The target is a VPS9 domain-containing protein from Bacillales, and the sequence used here may be a single domain of it.

Target sequence: MLVEEAKKRIEYLQEYIRMIENYTPTTMEEEAVYLYVQLESVTKVVQELNKKGYRIGNRKLTTVDVSNIIRAKPKDEMHELAKRMFTKNRKRGSRYW

The binder is an antibody Fv, made of a VH and a VL chain.

Starting design: VH: QVQLQESGPGLVKPSETLSLTCTVSGFSIIFAFLHWVRQAPGKGLEWLGVIRSARNRNYNTPFTSRLTISVDTSKNQFSLKLSSVTAADTAVYYCARQRNRGLAHWGQGTLVTVSS VL: EIVLTQSPDFQSVTPKEKVTITCRASQSVGTALHWYQQKPDQSPKLLIKHASQLQSGIPSRFSGSGSGTDFTLTINSLEAEDAATYYCQQNYSEPYTFGQGTKLEIK

This is the structural model for those sequences.
Amino acid sequence: MLVEEAKKRIEYLQEYIRMIENYTPTTMEEEAVYLYVQLESVTKVVQELNKKGYRIGNRKLTTVDVSNIIRAKPKDEMHELAKRMFTKNRKRGSRYW
Amino acid sequence: QVQLQESGPGLVKPSETLSLTCTVSGFSIIFAFLHWVRQAPGKGLEWLGVIRSARNRNYNTPFTSRLTISVDTSKNQFSLKLSSVTAADTAVYYCARQRNRGLAHWGQGTLVTVSS
Amino acid sequence: EIVLTQSPDFQSVTPKEKVTITCRASQSVGTALHWYQQKPDQSPKLLIKHASQLQSGIPSRFSGSGSGTDFTLTINSLEAEDAATYYCQQNYSEPYTFGQGTKLEIK
Repeated sequence: MLVEEAKKRIEYLQEYIRMIENYTPTTMEEEAVYLYVQLESVTKVVQELNKKGYRIGNRKLTTVDVSNIIRAKPKDEMHELAKRMFTKNRKRGSRYW
Repeated sequence: QVQLQESGPGLVKPSETLSLTCTVSGFSIIFAFLHWVRQAPGKGLEWLGVIRSARNRNYNTPFTSRLTISVDTSKNQFSLKLSSVTAADTAVYYCARQRNRGLAHWGQGTLVTVSS
Repeated sequence: EIVLTQSPDFQSVTPKEKVTITCRASQSVGTALHWYQQKPDQSPKLLIKHASQLQSGIPSRFSGSGSGTDFTLTINSLEAEDAATYYCQQNYSEPYTFGQGTKLEIK
């Protein structure tokens, strides 16, 4: 890896960390994408949202609810990152099989 | 310190292409949501489009055939091209950076006049 | 496209009074509604994001409320420097749209 490529990688990772540390979710959808970036598991995100008391009407969230939130057109930078990770993680799983 | 600054010609002839560049500093363009917004003299704000994380672009409906937003990550710049301009495109053009959902940082704006 | 309608279009106000500006969306935008201040010959400045969250560096006399279709910006004790045009903006659904603006002047 060339030194200039290494410097660009470092800049990317620093901004990645800064974005995550400075993000404050205020809605269920924002919380979902924020948790996905950290947990990389739709199932774990569902568990955390339900544990925090989020609901859709009178019912608990399902993996379909969270998947649909992540796949929607991105509303902010965290959502964009979550969607890219979600797409990449599905391809990684396919490649192992 | 976050800064955005628009640059480009202030006068464009009808039917030609309006071309502007926004130079940014104090943040990495790689993750940013970057917008173009314009304001005709004495009028309100009009959203033109966004480029998200140096990749995906979306444009306001009336501009889908005339507008191109592009990015040069090595120069920390993103650009606007608006083709086939008319007097109706005379406006102050702003670039802006979105944080979460709000447009938190704005350039100072540049007036572009479309006139023969 | 979501239309945002502000009221009033114009208001002349006395310093230290409370000012209320409304923004009504043609369909629900949840809490994805933001407020901007624009002084003459200046760029817009973000005041309130997510309907009610005060942007860093903005005086506490500004506040926002509402969700869905009806939103309010309040200036609790108007100062002379608050003479400006105020815009609401939604980013719930593309195309993103602004209200037509509300101009405040000082008596």

The site on the target combines helix residues (Y12, E15, Y16, M19, E30, E77, E80 and R84) with loop residues (Y23, T26 and the stretch K73, P74, K75, D76). Numbering runs sequentially along each chain and follows no antibody scheme. Binder residues carry the prefix VH or VL, and unprefixed residues belong to the target.

Every structure and binding outcome described here is a computational prediction, not a measurement. Each variant makes one replacement in the parent, meaning the best design so far, and is compared with it.

VH N58D, in CDR-H2, increases predicted affinity. The asparagine only grazes target K73, whereas aspartate, similar in size but negatively charged, forms a salt bridge with it. That pairing probably outweighs the loss of two contacts elsewhere, VH N100 against Y23 and VL Q53 against T26. This variant becomes the parent.

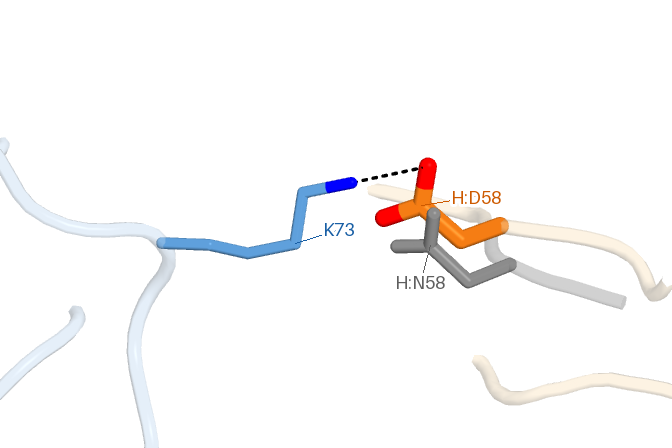
VH N58D beside target K73, with the old side chain in gray, the new one in orange and the target residue in blue. Here and below, any dashes link polar atoms that lie close in one sampled model; only those that persist from model to model count as bonds in the text.

For VH R52Y, also in CDR-H2, the predicted effect is negative. The arginine forms a salt bridge with target E80, while tyrosine rests against P74 and E80 with no charge to offer. VH S53 gains a hydrogen bond to E80, but VH F31 loses contact with Y16. The new contacts apparently fail to make up for the old, and the parent stays.

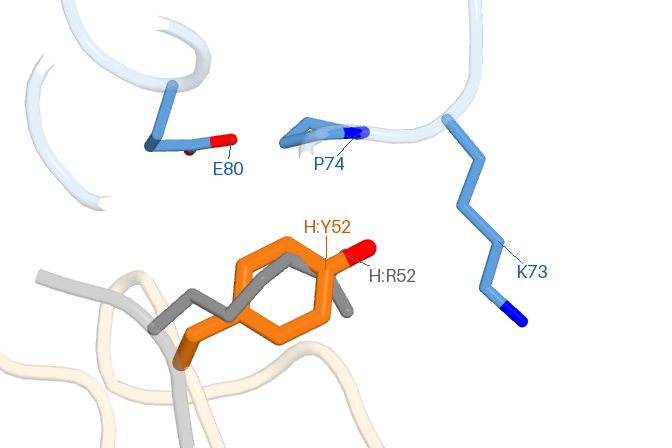
VH R52Y with target K73, P74 and E80.

VH F33A, in CDR-H1, decreases predicted affinity sharply. The phenylalanine lies against five target residues: P74, K75, D76, E77 and E80. With only a methyl group there, the binder cannot be placed reliably on the target, which suggests that the ring is an anchor.

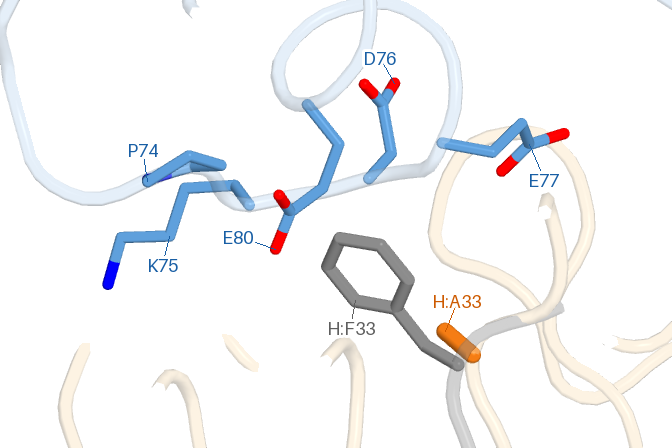
VH F33A with target P74, K75, D76, E77 and E80.

The predicted effect of VH F31N, in the same loop, is strongly negative. This phenylalanine covers a largely hydrophobic helical patch made of Y12, E15, Y16 and M19. The variant yields no trustworthy bound arrangement, plausibly because a small polar amide is a poor partner for aromatic rings and methionine.

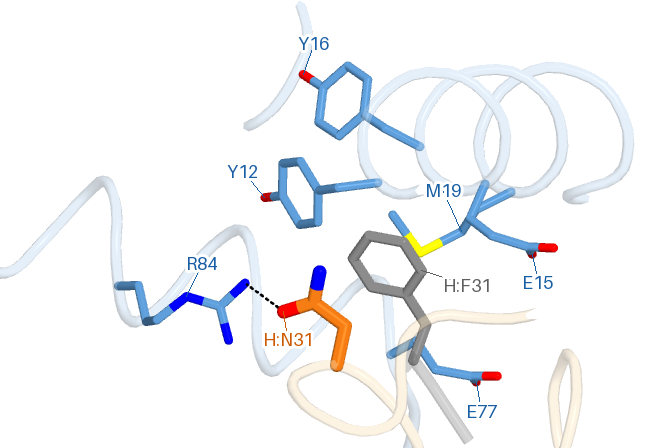
VH F31N with target Y12, E15, Y16, M19, E77 and R84.

With VH F33P, predicted affinity decreases. Proline keeps the contacts with D76 and E77 but gives up P74, K75 and E80. The binder also shifts, and VH R101 comes away from K75. Proline's compact ring seems to do part of the phenylalanine's job, which may be why it costs less than alanine.

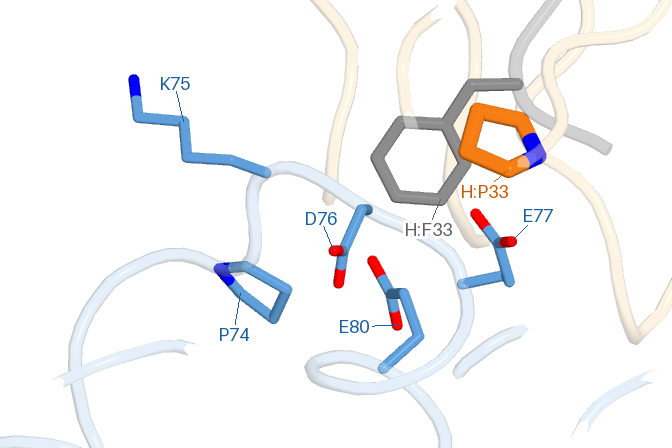
VH F33P with the target stretch P74 to E77, and E80.

VL A32D, in CDR-L1, has a positive predicted effect. The alanine makes no consistent contact with the target, but aspartate reaches K75 and forms a salt bridge. VL Q53 also settles against T26 and hydrogen-bonds to it. As at K73, giving a loop lysine an acidic partner is the likely benefit. The replacement joins VH N58D in the parent.

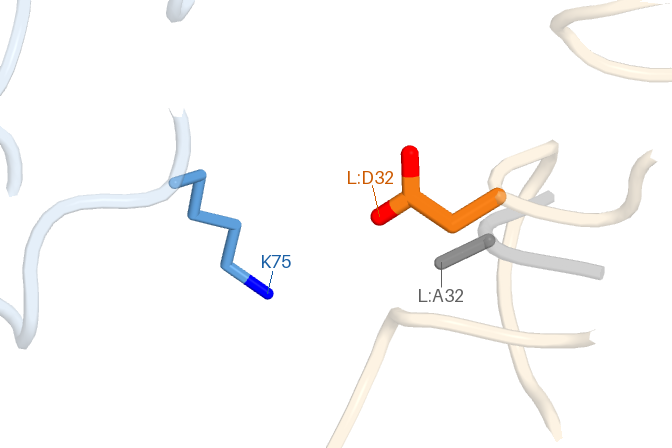
VL A32D beside target K75.

Predicted affinity decreases steeply with VH S53K, in CDR-H2. The small serine only brushes E80. Lysine lies against both E80 and R84, bringing its positive charge close to that of the arginine. Repulsion, perhaps with crowding, probably overrides the contacts gained elsewhere, including a hydrogen bond from VH R99 to the N22 backbone.

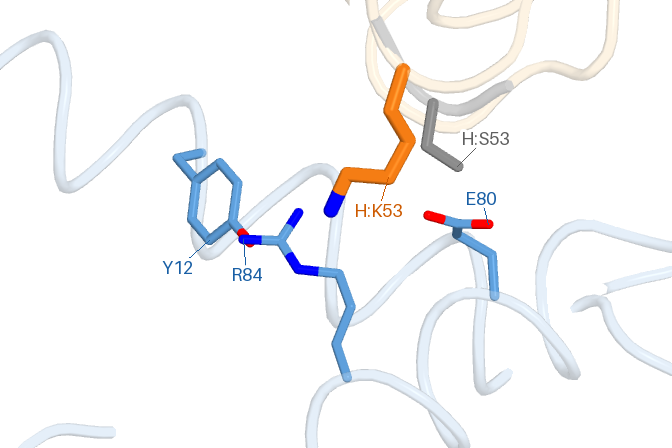
VH S53K with target Y12, E80 and R84.

VL H50W, in CDR-L2, has a negative predicted effect. Histidine hydrogen-bonds to target E30, whereas tryptophan makes only marginal contact with it. The nearby hydrogen bond from VL Q53 to T26 disappears too. The larger ring seems unable to preserve the geometry of this polar patch.

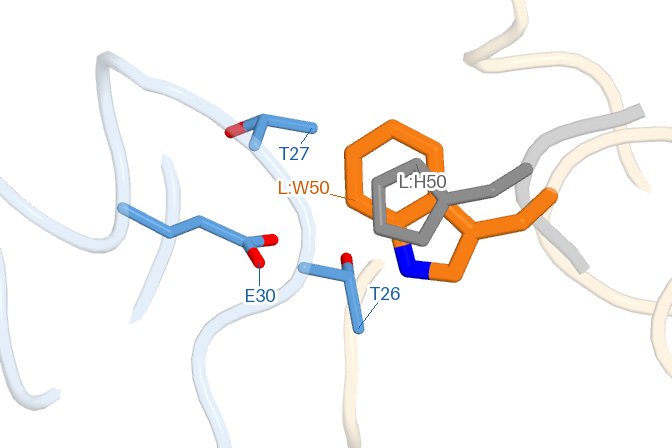
VL H50W with target T26, T27 and E30.

VH F27R, in CDR-H1, leaves predicted affinity about the same. The phenylalanine has no lasting contact with the target. Arginine gains a salt bridge with E15 but also lies against the positively charged R18, so attraction and repulsion may cancel. The replacement is not carried forward.

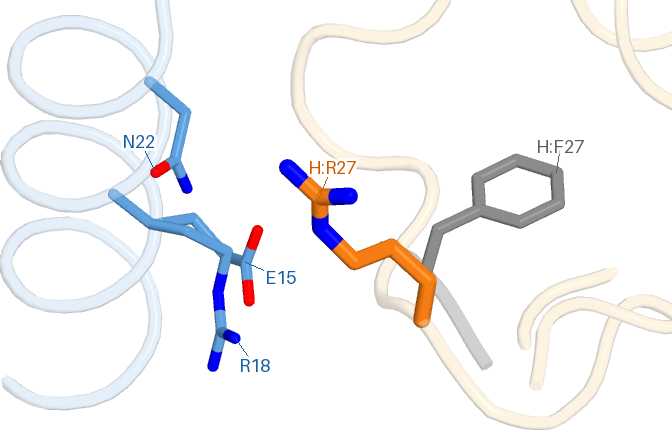
VH F27R with target E15, R18 and N22.

For VH R52L, predicted affinity decreases. In the current parent, the arginine rests against K73 and hydrogen-bonds to the P74 backbone. Leucine scarcely reaches P74, and VH F33 loses its contact with E80. Together with the tyrosine variant, this suggests that the position benefits from arginine's reach and its charged, hydrogen-bonding tip.

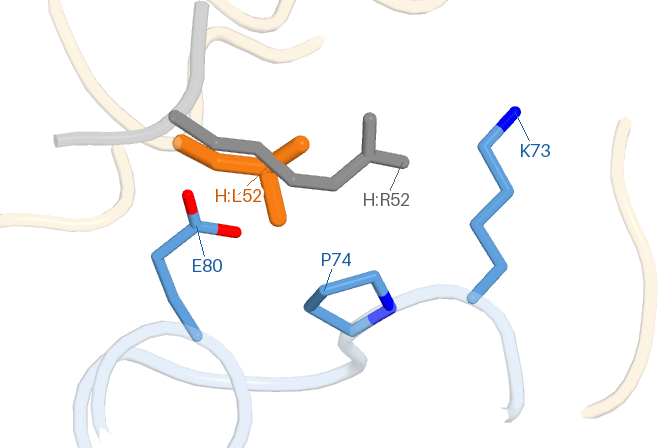
VH R52L with target K73, P74 and E80.

The predicted effect of VH R55E, in CDR-H2, is roughly neutral. The arginine sits near target R84, a pairing of like charges, and glutamate turns this into a salt bridge. However, VL H50 loses its hydrogen bond to E30 and VL Q53 fits less closely against T26, which may offset the gain. The parent keeps its arginine.

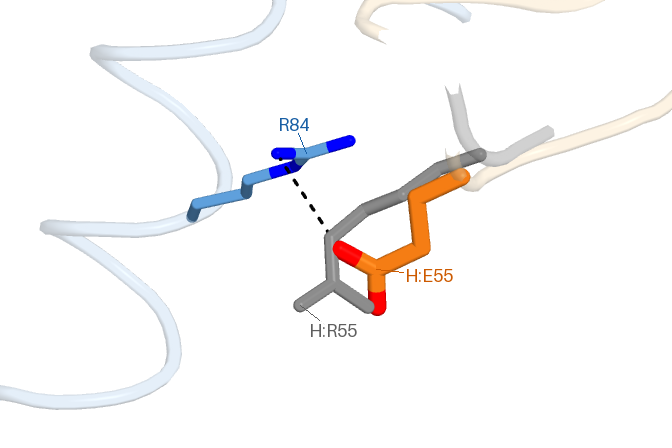
VH R55E beside target R84.

VH R55D decreases predicted affinity. Aspartate also removes the positive charge near R84, but it is one carbon shorter than glutamate and makes no stable target contact. VH N56 loses its hydrogen bond to E80, while VH S53 gains hydrogen bonds to that residue. The shorter reach may explain why the two acids fare differently.

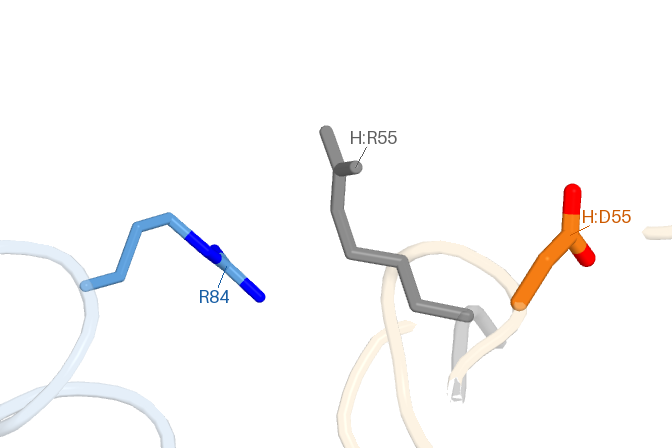
VH R55D beside target R84.

VH F33K has a strongly negative predicted effect. A flexible, charged chain takes the place of the ring that spans P74 to E77 and E80, and no dependable model of the complex results. Although three of those target residues are acidic, the position appears to need a broad, flat surface more than an opposite charge.

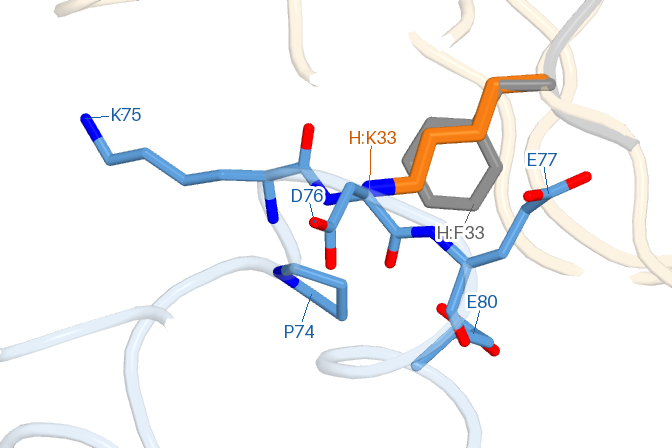
VH F33K laid onto the parent's pose, with target P74, K75, D76, E77 and E80.

With VH N56D, in CDR-H2, predicted affinity is essentially unchanged. The asparagine's hydrogen bond to E80 gives way to two negative charges close together, while VL H50 picks up a contact with T27. The contacts do not readily explain why this exchange is tolerated. The parent is retained.

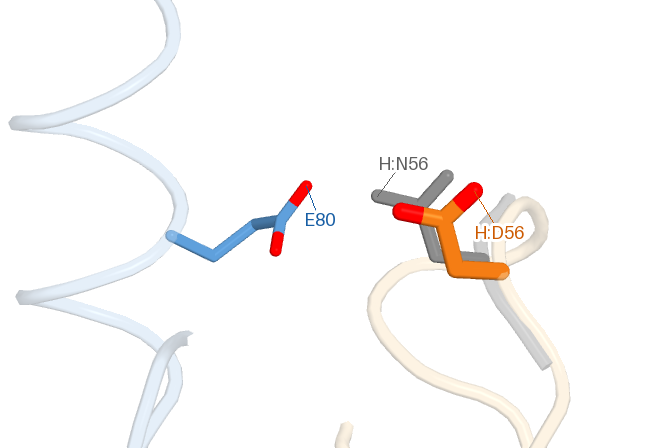
VH N56D beside target E80.

VL Y92S, in CDR-L3, makes little difference to predicted affinity. The tyrosine hydrogen-bonds to K75 through its own backbone, and serine leaves only a glancing contact with that lysine. Neither the ring nor this bond seems to contribute much, and the parent again stays as it is.

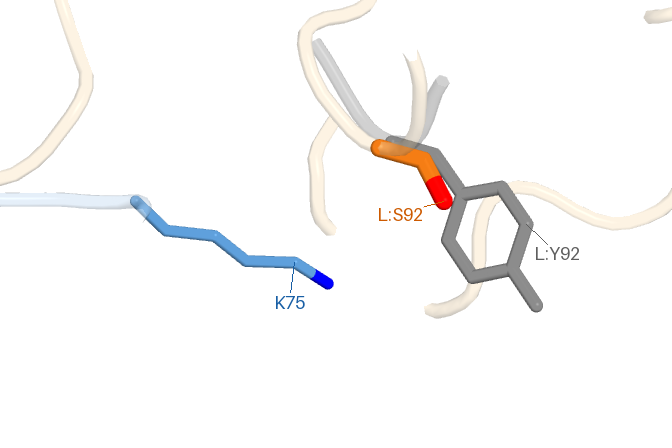
VL Y92S beside target K75.

For VL N91D, also in CDR-L3, the predicted effect is positive. Both asparagine and aspartate make only faint contact with K75, so direct contacts do not explain the result. Elsewhere, VH N100 in CDR-H3 gains hydrogen bonds to E30 and D76, and bonds to E77 through its backbone. Some packing is lost, including VH F33 against K75. The benefit may come from this rearrangement or from longer-range attraction to the lysine. The replacement is kept.

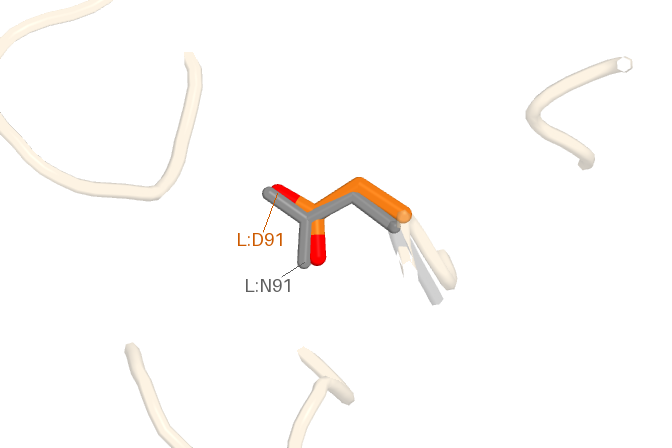
VL N91D, with no target residue close enough to be drawn.

The best design overall is VH N58D + VL A32D + VL N91D, and its predicted affinity is far higher than that of the start. Its interface is modelled with confidence, although the salt bridge from VL D32 to K75 is not among the consistent contacts of this final model.

Final design: VH: QVQLQESGPGLVKPSETLSLTCTVSGFSIIFAFLHWVRQAPGKGLEWLGVIRSARNRDYNTPFTSRLTISVDTSKNQFSLKLSSVTAADTAVYYCARQRNRGLAHWGQGTLVTVSS VL: EIVLTQSPDFQSVTPKEKVTITCRASQSVGTDLHWYQQKPDQSPKLLIKHASQLQSGIPSRFSGSGSGTDFTLTINSLEAEDAATYYCQQDYSEPYTFGQGTKLEIK

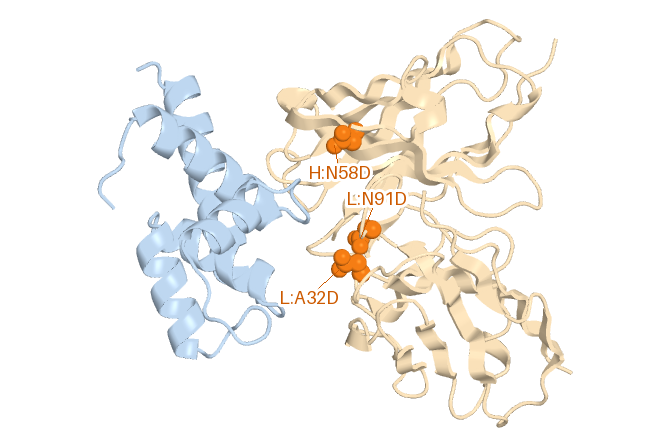
The whole final complex, with the target in pale blue, the binder in pale orange and the side chains that differ from the start as orange spheres.

Against this target, the predictions favor a binder built on two aromatic anchors: VH F31 on the helical patch of Y12, E15, Y16 and M19, and VH F33 against P74, D76, E77 and E80. They also favor acidic side chains around the loop lysines, with VH D58 and VL E94 pairing with K73, and VL D32 and VL D91 in the neighborhood of K75. In support, they prefer the long, basic VH R52, the small VH S53 and the hydrogen-bonding VL H50 opposite E30. VH positions 27 and 56 and VL position 92 tolerate the replacements tried, and VH position 55 accepts glutamate but fares worse with aspartate.

The changes predicted to weaken binding include removing either anchor ring, exchanging VH R52 for tyrosine or leucine, putting a bulky ring in place of VL H50, and extending a positive charge from VH position 53 toward R84. Where the target mixes charges, as at E15 and R18 or at E80 and R84, a new salt bridge alone is not expected to raise affinity.